The starting design is a nanobody (VHH) directed at TsaE, a tRNA threonylcarbamoyladenosine biosynthesis protein from Bacteroidota. Modelling cannot place it on the target with confidence.

Target sequence: MELTYTLQELPEIAGKVLSAATTKTLLFYGEMGVGKTTFINVLAKKLGVSEVMGSPTFSIVNEYELANDLLYHFDCYRIETEDEALDIGIEDYLDSGHWCFIEWPERIESLLPKDTTRIQLTKNQNGSRTVYIESL

Starting nanobody: QVQLVESGGGLVQAGGSLRLSCAASGSIDIILEEGWYRQAPGKQRELVATIDDDGGTKYADSVKGRFTISRDNAKNTVYLQMNSLKPEDTAVYYCRHDIIESLELGEYWGQGTQVTVSS

In silico complex, binder last:
């Protein structure tokens, strides 16, 4: 699925992305500054997270409560080795059955589960964004 | 650069009504959620009401049926209509907005407005 959107359209597009997701592990690809964290915050609001989410650049993962579930938000940008991810117990989060939203998943590619939803963001020349969604 | 300004607080008799307003100004791209919180002396700040970008509302159990949140998108203003006021509604009321500006989501708070309900 491929959708082009403006910032004003983001809440509507986020709803479509959640409806299209076939797994609870969402992988966010895109260049720095494309809006991955903003997209994640809007998705999390649609799931029922009440607080503003910041990127967990230094903590690597932050946890958020839902009514009967959890959301784990990962930012793997600063991970230099997969051993760093293993040291924080990333496999336990990925195997938990809870929501996992992962920025910079290419840093932990060998640790990712087989069944994921891939979300690719690109910034267009006119300032709009395009989101590409693929379930594996 | 976003500013929130509350108004409409004051002293009112029990059983009376007040309408709080919160006007948002500055560089605003998207308002994802708007809401009202309150804090009584010696208590924690608590949620009163929220309205999201789809118009969905939530209310604290203590105010359901008495308070109504609404908004005027043309004025970037959110309202709290408070009816059948009780002394236990006495608190400082704060508006809070989740706003996207320049692709960053931020949490903004007003300075608060005092509501006092006398018996």
């Amino acid at each position: 699925m491929e959708l082009t959107y403006t910032l004003q359209e983001l809440p509507e597009i986020a709803g479509k992305v959640l409806s299209a997701a076939t797994t609870k592990t969402l992988l966010f690809y895109g260049e720095m500054g494309v809006g991955k964290t903003t997209f994640i915050n809007v998705l999390a609001k649609k799931l029922g997270v009440s607080e503003v989410m910041g990127s967990p650049t230094f903590s690597i993962v932050n946890e958020y409560e839902l009514a009967n579930d959890l959301l784990y938000h990962f930012d793997c940008y600063r991970i230099e080795t997969e051993d760093e991810a293993l040291d924080i117990g990333i496999e336990d989060y990925l195997d938990s059955g809870h929501w996992c939203f992962i920025e910079w998943p290419e840093r932990i590619e060998s640790l990712l589960p087989k069944d994921t939803t891939r979300i690719q963001l690109t910034k267009n020349q006119n300032g709009s964004r395009t989101v590409y969604i693929e379930s594996l | 650069q976003v500013q929130l300004v509350e108004s409409g607080g004051g002293l009112v008799q029990a059983g009376g009504s007040l309408r709080l307003s919160c006007a948002a100004s500055g560089s605003i791209d998207i308002i994802l959620e708007e809401g009202w919180y309150r804090q009584a002396p010696g208590k924690q700040r608590e949620l009163v009401a929220t309205i999201d970008d789809d118009g969905g509302t939530k209310y604290a159990d203590s105010v359901k049926g008495r308070f109504t949140i609404s908004r005027d998108n043309a004025k970037n203003t959110v309202y709290l209509q408070m009816n059948s006021l009780k002394p236990e509604d006495t608190a400082v009321y704060y508006c809070r907005h989740d706003i996207i500006e320049s692709l960053e989501l931020g949490e903004y708070w007003g300075q608060g407005t005092q509501v006092t309900v006398s018996s």

All structures and outcomes here are computed from modelled interfaces, not measured. Residues are numbered sequentially along each chain, without an antibody numbering scheme. Each step edits the nanobody and is compared with the baseline, the best design up to that point.

## Step 1: I30V and E107T

I30 lies in CDR1 and E107 in CDR3, and neither has reliable contacts to begin with. As far as predicted binding goes, the pair is beneficial, and it joins the baseline. A pose emerges, with V30 against the target's helical residues L7, Q8 and P11, and T107 against target V52. Compact, uncharged side chains may suit these largely nonpolar spots, though neither edit can be credited alone.

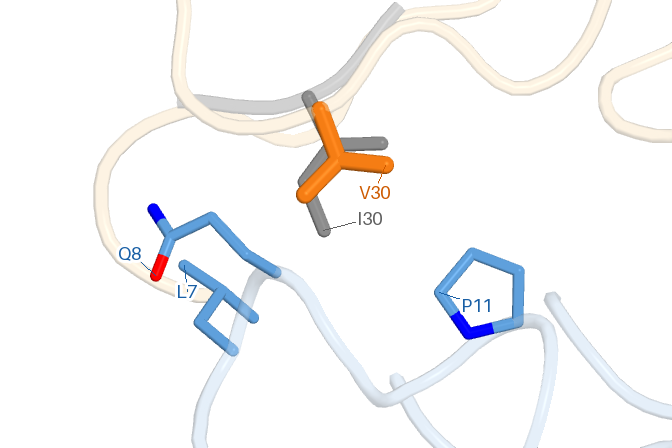
I30V near target L7, Q8 and P11, with the old side chain gray, the new one orange and target residues blue. Here and below, any dashes link polar atoms that lie close in one sampled model; the discussion ignores those that don't recur across predictions.

## Step 2: E104I

E104, in CDR3, only grazes target T38. When isoleucine replaces it, predicted binding holds steady, and the baseline stands. I104 makes the same marginal contact, so the glutamate's charge seems to contribute little.

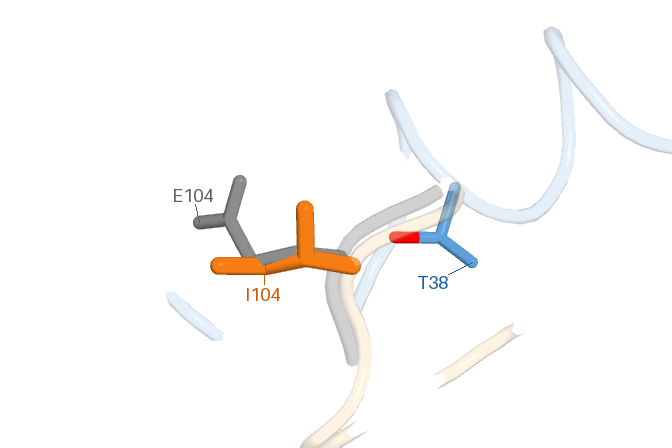
E104I beside target T38.

## Step 3: V30G and L105M

V30 rests on target L7, Q8 and P11, and L105 in CDR3 on target N41. The edits yield a binder expected to grip far less firmly than the baseline, and are discarded. No reliable pose remains. Glycine removes the packing side chain and may loosen CDR1, but the methionine could also be responsible.

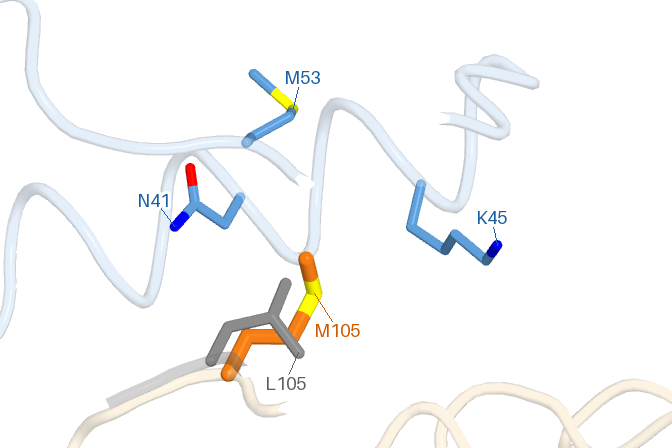
L105M with target N41, K45 and M53.

## Step 4: E104D

This edit shortens the side chain that brushes target T38 while keeping its charge. For predicted binding, E104D is neutral, and the baseline is unchanged. Aspartate also just reaches T38, which suggests that length matters little here.

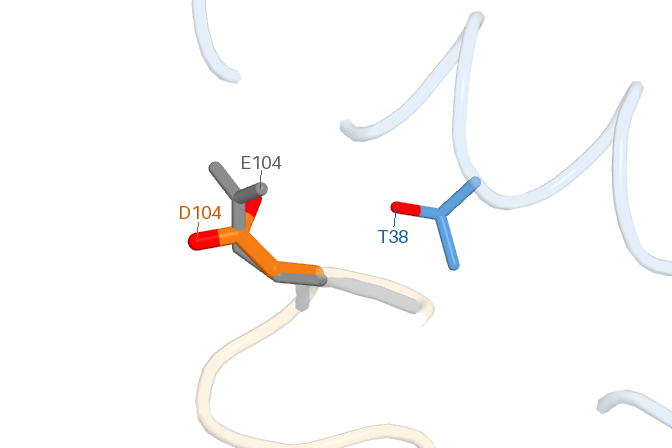
E104D beside target T38.

## Step 5: L105E

The leucine lying against target N41 becomes an acid. With this edit, predicted binding declines sharply, so leucine stays. The model no longer settles on a pose. Glutamate offers less nonpolar surface and is costly to remove from water, which probably makes it a poor fit for a packing position.

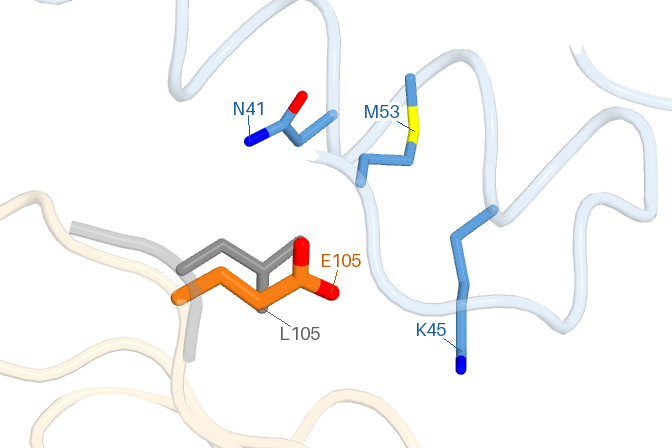
L105E with target N41, K45 and M53.

## Step 6: D98K

D98, in CDR3, lies against target K45 and forms a salt bridge with it. D98K yields a binder modelled to hold the target far less firmly, and is rejected. Its placement becomes uncertain. The likely cause is charge reversal, which turns attraction to K45 into repulsion.

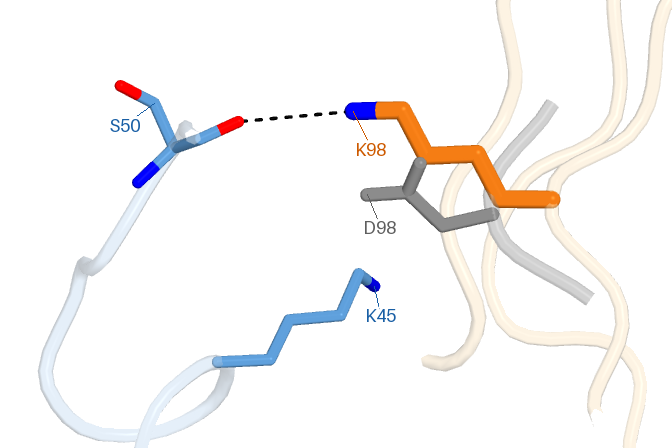
D98K with target K45 and S50.

## Step 7: L103E

L103, in CDR3, makes a backbone hydrogen bond to target T38. In terms of predicted binding, L103E is beneficial, and it enters the baseline. The hydrogen bond survives, and the glutamate adds a salt bridge to R129 on a target strand. The gain probably comes from giving the side chain a charged partner at no cost to the backbone contact.

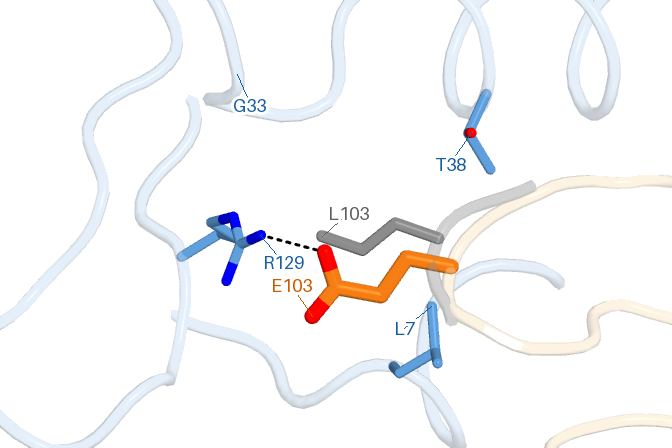
L103E with target L7, G33, T38 and R129.

## Step 8: I100E and L105Y

In CDR3, I100 packs against target L7 and L105 against target N41. When both edits are introduced, predicted binding falls steeply, and neither is kept. The complex has no dependable pose. A charge beside nonpolar L7 is plausibly unfavorable, and the tyrosine's hydroxyl may lack a partner, but the effects cannot be separated.

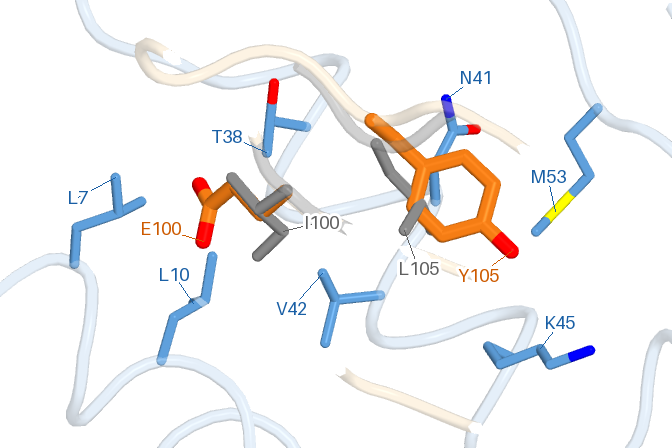
I100E and L105Y laid onto the baseline pose, with target L7, T38, N41, K45 and M53.

## Step 9: I100Y

The isoleucine touching target L7 now changes alone. I100Y yields a binder expected to grip less firmly, so the baseline keeps I100. Again the pose is uncertain. A long aromatic side chain with a polar tip may not fit where a compact aliphatic one does.

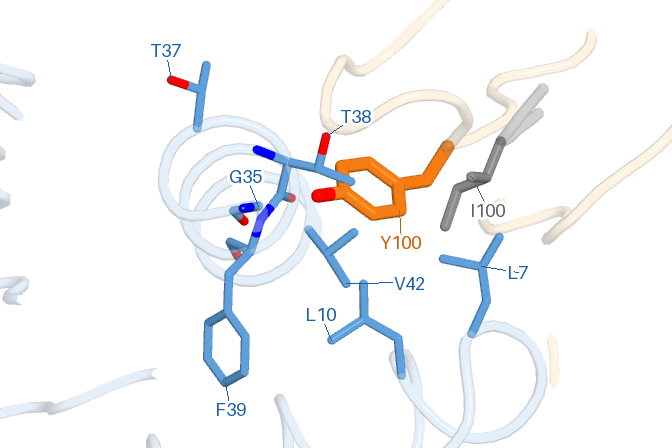
I100Y laid onto the baseline pose, with target L7, L10, T38 and V42.

## Step 10: L32I

L32, in CDR1, sits against target P11, V42 and K45. For modelled binding, L32I is detrimental, and it is dropped. Isoleucine touches the same residues, so the contacts do not explain the loss. Branching closer to the backbone may subtly worsen the fit.

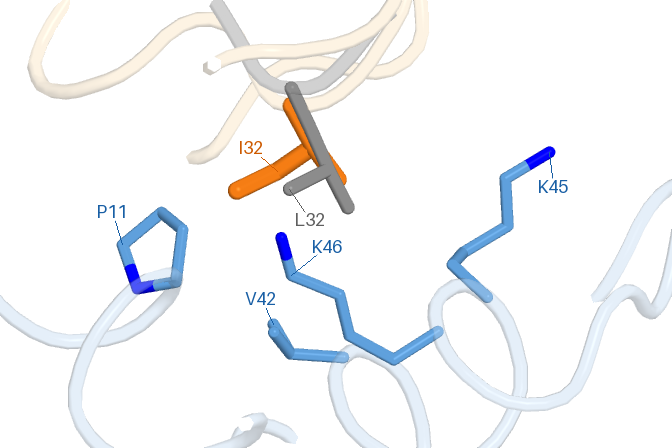
L32I with target P11, V42, K45 and K46.

## Step 11: D54W

D54, in CDR2, forms a salt bridge with target K46. When tryptophan takes its place, predicted binding declines, and aspartate is retained. W54 only skims target P11, E12 and K46. The large ring apparently packs too loosely to repay the lost charge pair.

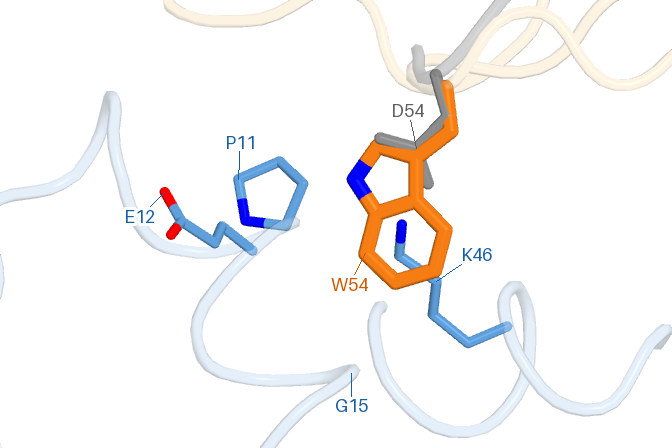
D54W with target P11, E12, G15 and K46.

## Step 12: V30F and D54F

V30 contacts target L7, Q8 and P11, while D54 pairs with target K46. These edits yield a binder predicted to grip much less firmly, and are not carried forward. No convincing pose is found. F54 cannot form the salt bridge and F30 may crowd the target helix, though each one's share of the loss is unknown.

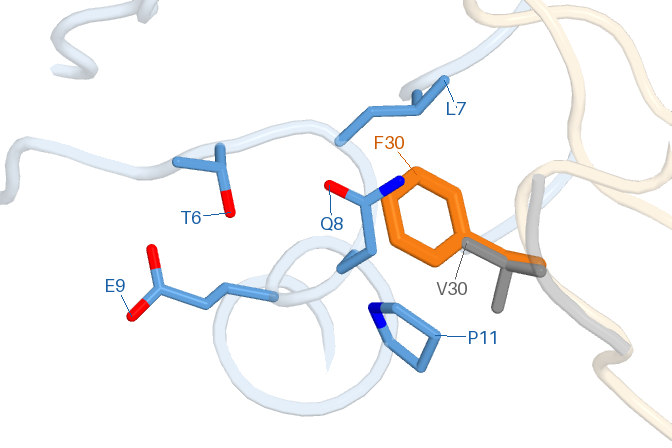
V30F laid onto the baseline pose, with target L7, Q8 and P11.

## Step 13: L105F

The leucine resting on target N41 becomes phenylalanine. As far as computed binding goes, L105F is beneficial, and the baseline adopts it. The ring keeps N41 and extends to target K45 and M53. Elsewhere, I100 gains target T38, E103 gains packing on target L7 and a salt bridge to target K123, and L32 loses target K45.

A broad nonpolar ring probably suits the methionine and the lysine's hydrocarbon stem, whereas glutamate here abolishes the pose. Methionine and tyrosine appear only alongside other edits, so their own effects remain open.

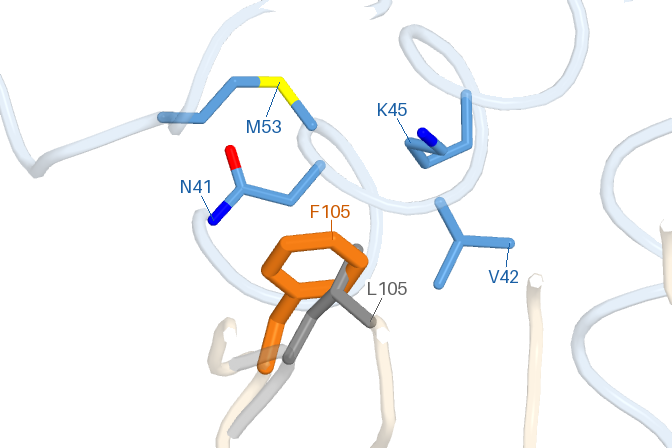
L105F with target N41, V42, K45 and M53.

## Step 14: E103G and F105L

E103 touches target L7, hydrogen-bonds to T38 and pairs with K123 and R129, while F105 covers target N41, K45 and M53. When both are replaced, predicted binding drops sharply, and the baseline stands. G103 keeps only the backbone bond, and L105 only N41. I100 loses target T38, while L32 regains target K45. Reversing step 13 presumably explains part of the drop, with the missing salt bridges likely adding to it.

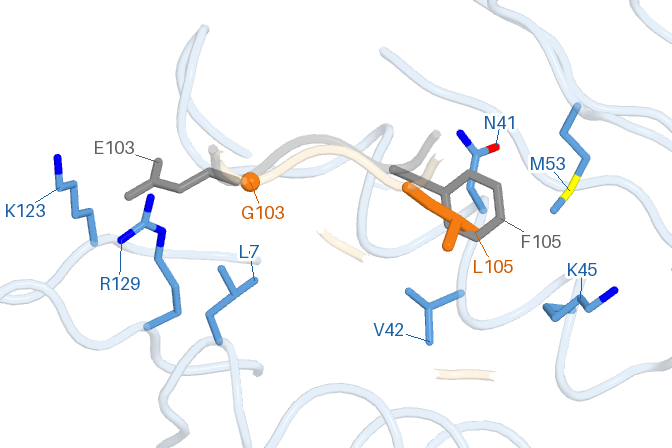
E103G and F105L with target L7, N41, K45, M53, K123 and R129.

## Step 15: E104N

The glutamate at the edge of target T38 becomes an uncharged amide. E104N yields a binder expected to grip about as firmly as the baseline, which keeps E104. Asparagine makes similarly faint contact. With acidic, polar and nonpolar residues all comparable, this position appears peripheral.

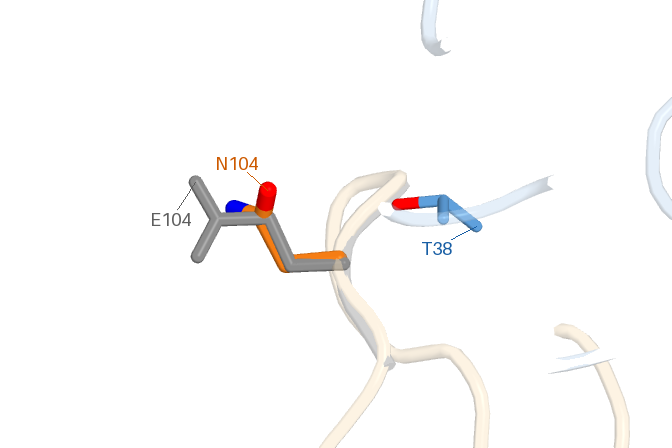
E104N beside target T38.

## Step 16: R96Q

R96, in CDR3, hydrogen-bonds to the backbone of target S50 but sits near the like charge of target K45. For predicted binding, R96Q is strongly detrimental, so arginine stays. Glutamine makes no lasting target contact. Arginine's reach to the S50 loop seems to be worth more than any relief from repulsion.

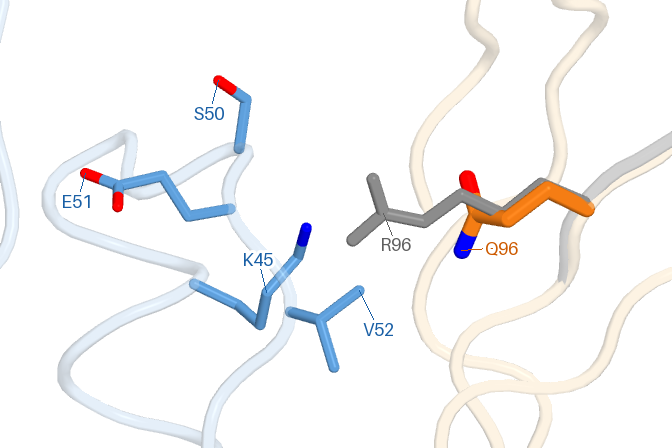
R96Q with target K45, S50, E51 and V52.

## Step 17: D53H

D53, in CDR2, forms a salt bridge with target K46. When histidine is introduced, predicted binding improves, and the edit is kept. H53 gives up that bridge and lies against target P11. Rings often pack well on proline, and because the nanobody's D54 still pairs with K46, the neighboring acid may be dispensable.

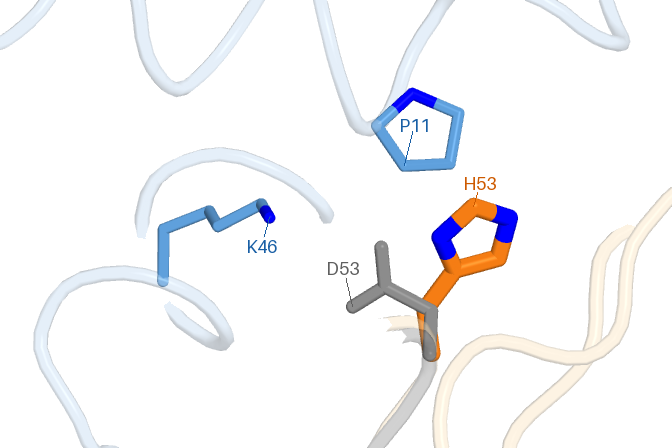
D53H with target P11 and K46.

## What the target favors

The best design overall carries I30V, D53H, L103E, L105F and E107T. It has a confidently modelled interface and is predicted to bind far better than the start.

Final nanobody: QVQLVESGGGLVQAGGSLRLSCAASGSIDVILEEGWYRQAPGKQRELVATIDHDGGTKYADSVKGRFTISRDNAKNTVYLQMNSLKPEDTAVYYCRHDIIESEEFGTYWGQGTQVTVSS

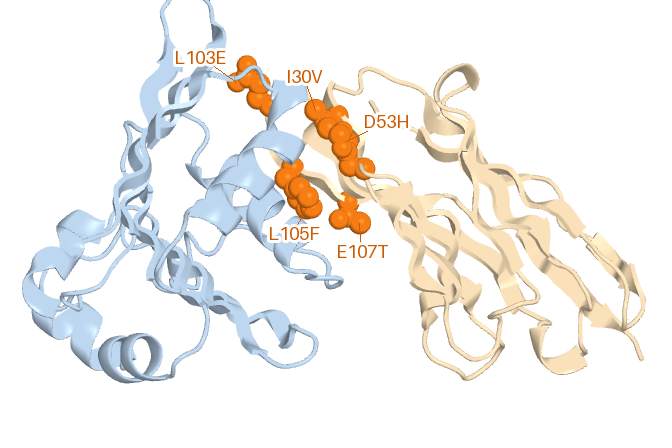
The final complex, with the target pale blue, the nanobody pale orange and side chains that differ from the start as orange spheres.

The predictions favor close packing on the target's helices. Nanobody V30, L32 and H53 gather around target P11, D29 touches target L7 and makes a backbone hydrogen bond to Q8, and I100 rests on target T38. Phenylalanine is the preferred residue tested at 105, spanning target N41, K45 and M53, with T107 nearby on target V52.

They also favor acids facing the target's basic residues: E33 and D98 at K45, D54 at K46, and E103 at R129. Nanobody R96 is worth keeping despite its positive charge, apparently for its bond to the target's S50 backbone. Position 104 accepts every substitution tried.

The changes to avoid, according to the models, are isoleucine at 32, tryptophan at 54, glutamine at 96, lysine at 98, tyrosine at 100 and glutamate at 105. Glycine or phenylalanine at 30, phenylalanine at 54, glutamate at 100 and glycine at 103 are also suspect, although each is seen only in combination with another edit.